# Shaping a nanobody against 7,8-dihydroneopterin aldolase

The target was 7,8-dihydroneopterin aldolase from Fulvivirga: MGKITLEGLAFYSYHGYHAVERENGNHFELNITVDTDFSDAAENDDLAKTVDYEKLYAIAKTEMANTSKLLEHVVNNIGKRILKEEGVNEVEVSLSKFNPPINGECKRATVSMKFRH

The starting nanobody, numbered sequentially along its chain, was: DVQLVESGGGLVQAGGSLRLSCAASGFTFSKYPMYWGRQAPGKGREWVSGIFPNRGFTAYASSVKGRFTISRDNAKNTLYLQMNNLKPEDTALYYCAKLLEKKAVTIGGAGNAYWGQGTQVTVSS

A model of the two together, with the target as the first chain:
């Protein structure tokens, strides 16, 4: 059992509960980790025997393009879609909003969820 | 009727500097992410830098980081690119771009954008 991680996927997106957030947008960072058995691919140098991280990125792009009020909704949609990919046993998805509009200094707010069959 | 008009290009010696300008009209300039891109002869269009509405967040391609600075003047509807320590490989037609709509974008993606006509930058060795 191994792990494949896309770390530091950078987006400018319009997710947010407040209308001003959806108007102005914000900087986001997405991290995705999948648990999968890629022993066969590792032994035989065969992409068909592992989870393709380019496909994980394509799923992320599609879901990040759909503006949502809650970061939890975005994370849930990404995690559930990736869990459907062949060979994926577990998915962890983490989405950070930088400089969230709270009444104080805060570098980022992060929502993280784990998904398994 | 979005219009983007680039200027400030020219011929410069390696190690030199140029400042590009992009005059924008036909949209609410301050509300949109703005990009600089470039296209060298015989190559595809490459994203160079972006500036975003929220807090003036900026991002750069690794090839130009530390040498180029993007900025905007919302009162003048003008986007700028300060290019320092220019190299022959920076030779290209430089375009500014406005995203076609307010939708999520990958930072560094060149996809759905209005592009200007470009201004030529030529860096001699």

All structures and binding effects here were computed, and only experiments could confirm them.

## CDR2 and the middle of CDR3

The first variant changed the nanobody's proline 53 to valine, in the CDR2 loop, and came out behind the starting design in the prediction. Neither design could be placed reliably on the target, so no contact explained the difference. The starting design remained the template, the best design so far and the basis for the next variant.

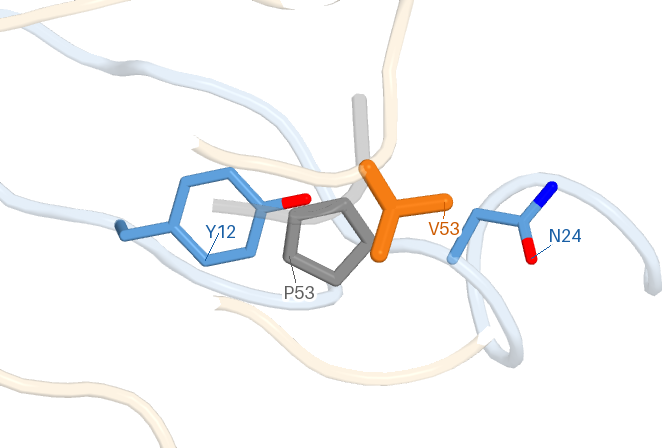
Proline 53 to valine, with the old side chain in gray, the new one in orange and the target's Tyr12 and Asn24 in blue. Here and below, any dashes link polar atoms that lie close in one sampled model; only those that persist from model to model count as bonds in the text.

Next door, changing phenylalanine 52 to leucine also put the design behind in the prediction. A flat aromatic ring gave way to a smaller aliphatic group, but with the binding position uncertain before and after, the loss could not be traced to an interaction.

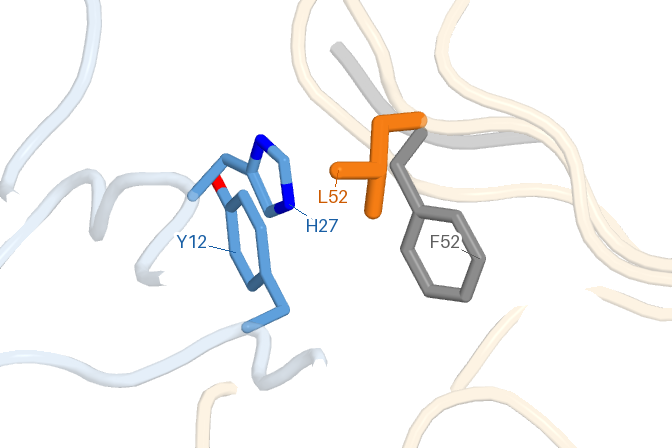
Phenylalanine 52 to leucine near the target's Tyr12 and His27, with the old binder laid onto the new pose.

In CDR3, the substitution of threonine 106 to tyrosine came out behind as well. Tyrosine keeps a hydroxyl but carries it on a long, rigid ring. That bulk may have been unwelcome, though neither model was dependable enough to show it.

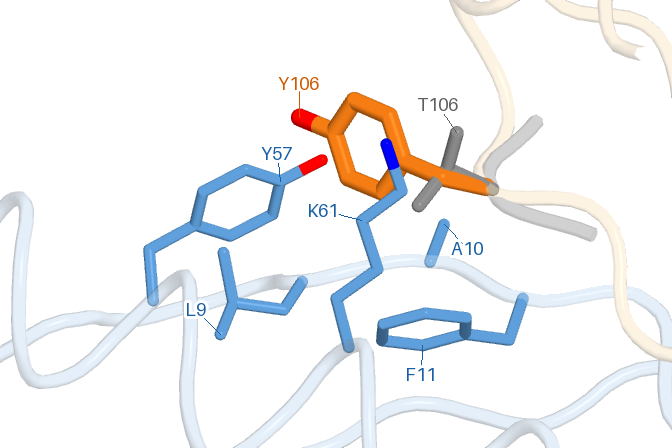
Threonine 106 to tyrosine, with target residues including Phe11, Tyr57 and Lys61.

Back in CDR2, changing arginine 55 to leucine left the prediction about level. Trading a positive charge for a hydrocarbon side chain did not settle where the nanobody sat, and the template kept Arg55.

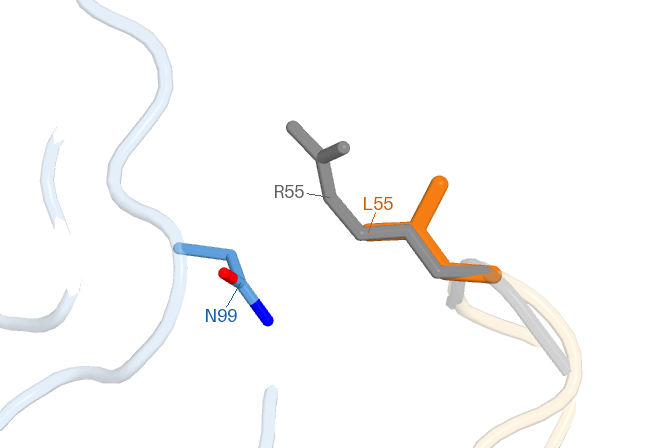
Arginine 55 to leucine beside the target's Asn99.

Another CDR3 variant, threonine 106 to glutamine, also finished about even with the template. This time the model gave a credible placement, in which Gln106 lay against the target's Phe11 and Tyr57 and hydrogen-bonded to the latter. A flexible polar side chain seemed to be tolerated there, but it brought no predicted advantage and was not kept.

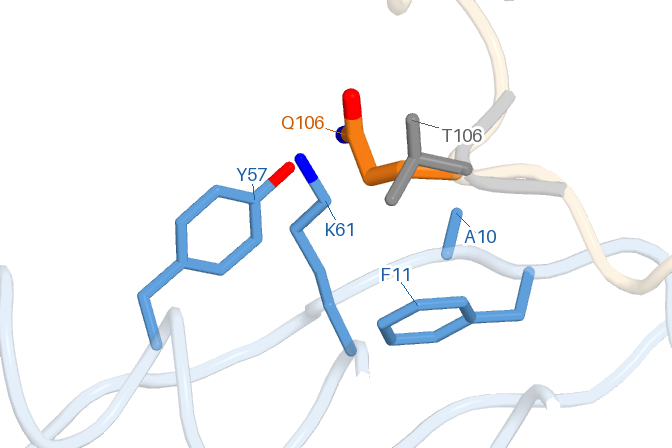
Threonine 106 to glutamine among the target's Ala10, Phe11, Tyr57 and Lys61.

## Around the target's Asn24 and Tyr12

With a change of proline 53 to leucine in CDR2, the design came out ahead in the prediction. Where the template had lacked a clear placement, Leu53 now rested against Asn24, in a helix of the target. Removing proline was probably not enough by itself, since valine had done that too. Leucine reaches farther and branches farther from the backbone, which may have let it meet Asn24 comfortably. This variant became the template.

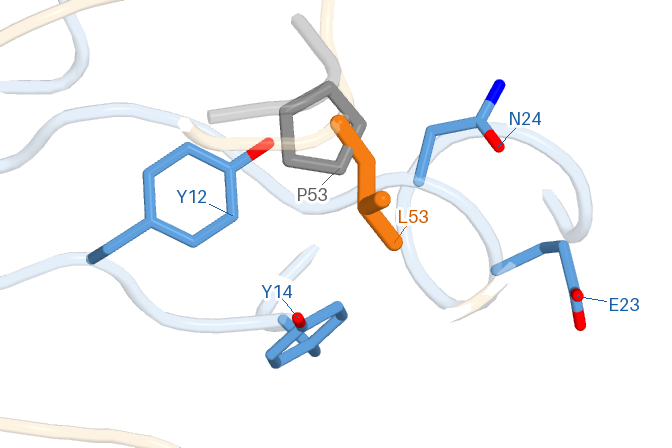
Proline 53 to leucine with the target's Tyr12, Tyr14, Glu23 and Asn24.

Phenylalanine 52 to leucine was then tried on the new template, and it came out far behind. The nanobody's Phe52 had leaned on Tyr12, in a strand of the target, whereas the leucine variant had no reliable binding position. Leucine had now lost here in two backgrounds, suggesting that the broad face of an aromatic ring suited Tyr12 better than a smaller hydrophobic group.

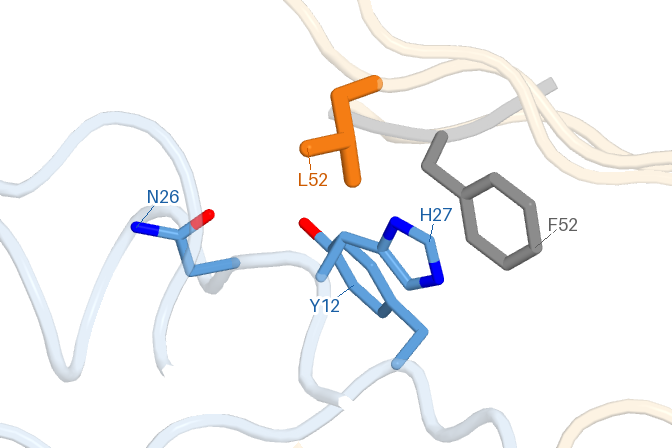
Phenylalanine 52 to leucine with the target's Tyr12, Asn26 and His27.

Trimming isoleucine 107 to valine, in CDR3, left the design behind in the prediction. Ile107 had formed a backbone-to-backbone hydrogen bond with the target's Ala10 and nestled against Ala10, Phe11, Tyr12 and His27. With valine, the placement became uncertain. Valine offers the same backbone groups, so the likely cost was the packing supplied by one extra carbon.

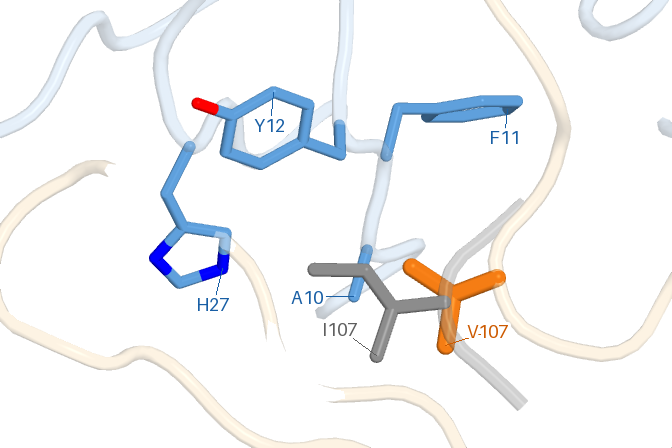
Isoleucine 107 to valine beside the target's Ala10, Phe11, Tyr12 and His27.

Changing leucine 53 to tyrosine in CDR2 put the variant far behind the template. Leucine's contact with the target's Asn24 gave way to a complex that could not be modelled with confidence. Taken together, the residues tried at position 53 suggested a narrow preference for shape, with proline and valine too compact and tyrosine too bulky.

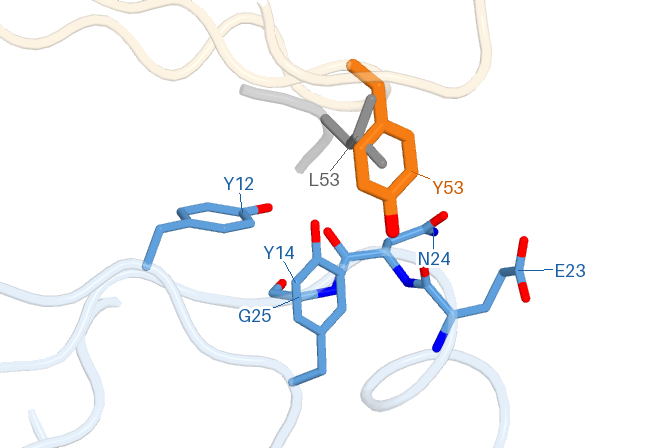
Leucine 53 to tyrosine, laid onto the earlier design's pose, near target residues including Tyr14, Glu23 and Asn24.

## CDR3 beside the target's Ala65

The substitution of alanine 104 to glycine came out far ahead in the prediction. Ala104 had touched the target's Ser13 and the helix residues Met64 and Ala65. Gly104 exchanged that packing for a hydrogen bond between its own backbone and that of Ala65. Having no side chain, glycine can approach closely and adopt backbone angles that are difficult for other residues, which plausibly allowed the bond to form. The template now carried both Leu53 and Gly104.

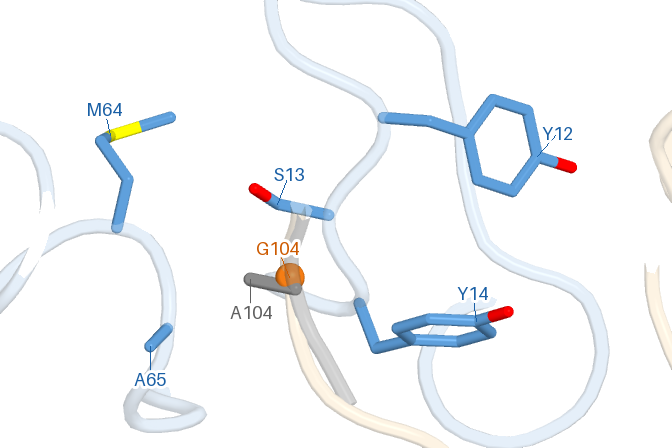
Alanine 104 to glycine, with target residues including Ser13, Met64 and Ala65.

At the same position, glycine 104 to proline fell far behind. Pro104 pressed against the target's Ser13, Tyr14, Met64 and Ala65, but the backbone hydrogen bond was gone. Proline has no amide hydrogen to donate, and its ring restricts the chain. Both alanine and proline packed more than glycine did, so backbone fit appeared to matter more here than side-chain contact.

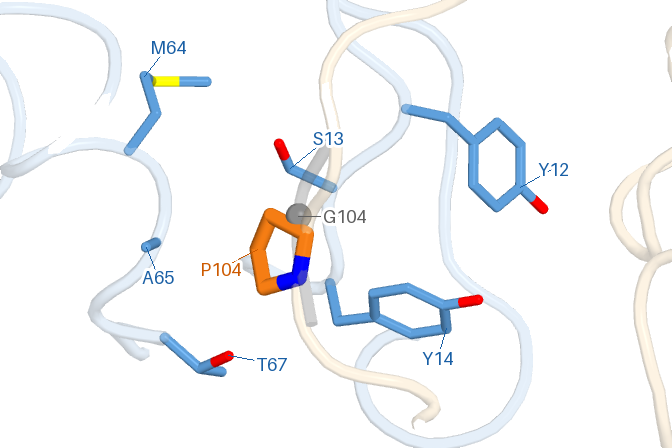
Glycine 104 to proline, with target residues including Ser13, Tyr14, Met64 and Ala65.

## CDR2 along the target's Gly25 to His27

When the substitution was asparagine 54 to threonine, the prediction put the design far behind. The side chain of Asn54 had hydrogen-bonded to the target's Asn26 and to the backbone of Gly25, while its own backbone bonded to Tyr12. Thr54 kept the last two links and added another to Tyr12, but lost the one to Asn26. The nanobody's Phe57 also stopped touching Tyr12. Asparagine's longer amide, both a donor and an acceptor, probably bridged this site in a way that threonine could not.

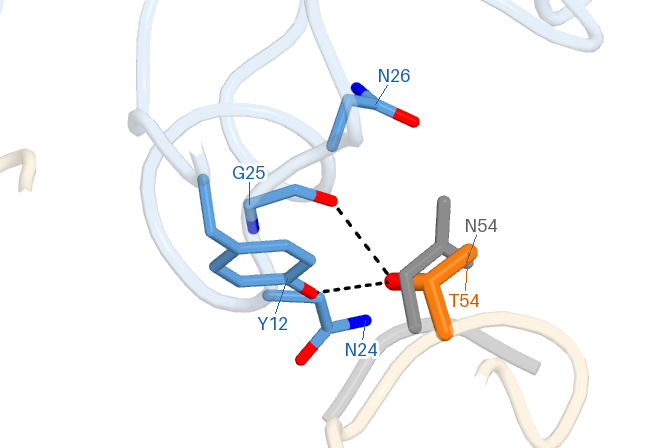
Asparagine 54 to threonine with the target's Tyr12, Asn24, Gly25 and Asn26.

The variant changing phenylalanine 57 to serine came out behind. Phe57 had lain against the target's Tyr12 and His27, whereas Ser57 reached only His27, touching it and forming a hydrogen bond. Nearby, the nanobody's Phe52 gained contact with His27 and its Asn54 gained packing with Tyr12. These additions apparently did not make up for a ring that spanned both target residues, and the template kept Phe57.

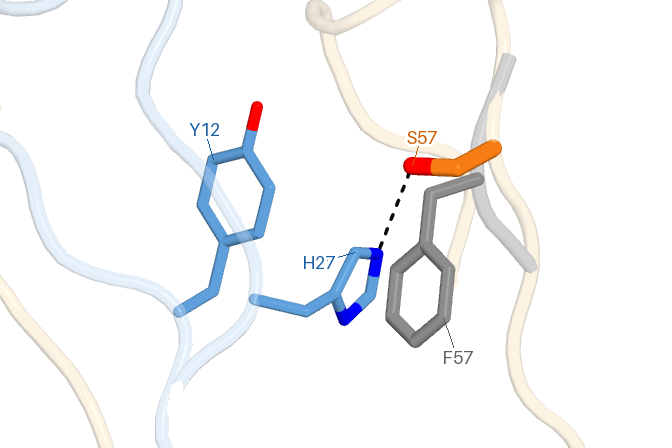
Phenylalanine 57 to serine beside the target's Tyr12 and His27.

## CDR3 across the strand and helix

Changing lysine 103 to phenylalanine left the design far behind in the prediction. Lys103 had only grazed the target's Tyr12, Tyr14 and Ala65, yet the variant lost any dependable placement. Such light contacts did not explain so large an effect. A rigid hydrophobic ring may have crowded the site or altered the shape of the loop.

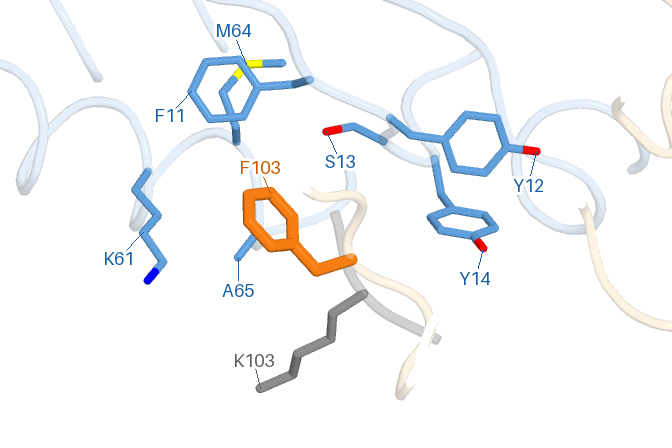
Lysine 103 to phenylalanine, with target residues including Tyr12, Tyr14 and Ala65.

Two residues along, valine 105 to leucine came out behind the template. Both versions made the same main-chain hydrogen bond with the backbone of the target's Tyr12, so the contacts offered no explanation. Valine branches close to the backbone and tends to favor an extended chain, which may have suited pairing with the target's strand.

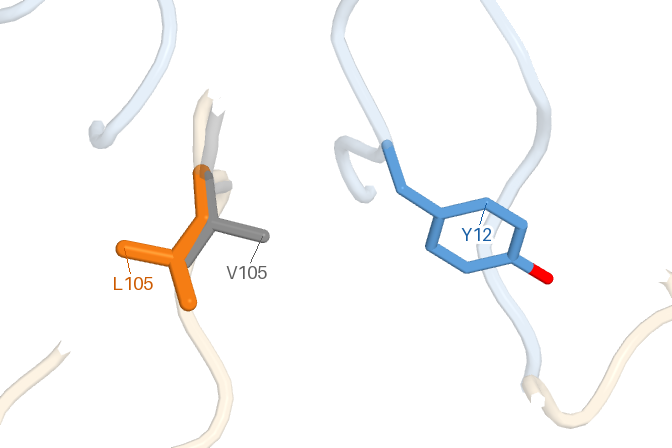
Valine 105 to leucine next to the target's Tyr12.

The change of glycine 109 to glutamate moved the design ahead in the prediction. Gly109 had made no consistent contact with the target. Glu109 reached its helix, forming a hydrogen bond to Tyr57 and a salt bridge with Lys61. A carboxylate can accept a bond from a tyrosine hydroxyl while pairing with a lysine's positive charge, which likely accounted for the gain. The substitution was kept.

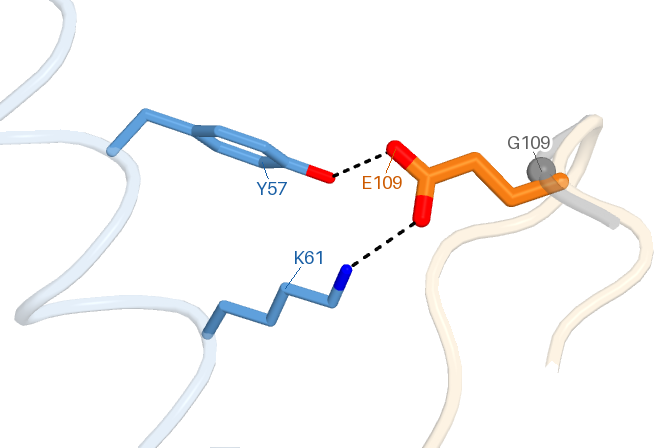
Glycine 109 to glutamate with the target's Tyr57 and Lys61.

## The whole interface

The best design combined Leu53, Gly104 and Glu109, and came out far ahead of the start in the prediction, with a confidently modelled interface. Its sequence was: DVQLVESGGGLVQAGGSLRLSCAASGFTFSKYPMYWGRQAPGKGREWVSGIFLNRGFTAYASSVKGRFTISRDNAKNTLYLQMNNLKPEDTALYYCAKLLEKKGVTIGEAGNAYWGQGTQVTVSS

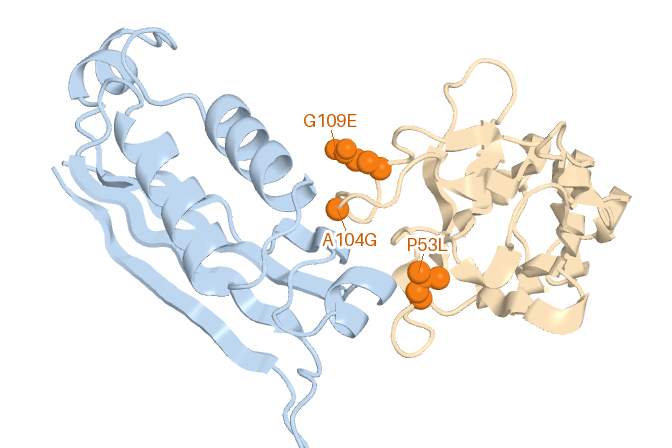
The final complex, with the target in pale blue, the nanobody in pale orange and the side chains that differ from the start as orange spheres.

In CDR3, the predictions favored close backbone pairing. Val105 and Ile107 bonded to the target's strand at Tyr12 and Ala10, with isoleucine adding hydrophobic packing, and a glycine at 104 bonded to the target's Ala65. Charged residues flanked this stretch: Glu109 paired with the target's Lys61, and Lys102, which was never varied, paired with its Glu23. A modestly sized polar residue at 106 suited the target's Phe11 and Tyr57.

In CDR2, they favored aromatic rings at 52 and 57 against the target's Tyr12, a medium-sized leucine at 53 against its Asn24, and an asparagine at 54 to bridge its Gly25 and Asn26. Arg55 touched the target's Asn99, though its only test, in the starting design, showed no clear preference over leucine.

The changes to avoid, by these predictions, were aromatic bulk at nanobody positions 53, 103 and 106, smaller side chains at 52, 53, 54, 57 and 107, leucine at 105, and alanine or proline at 104.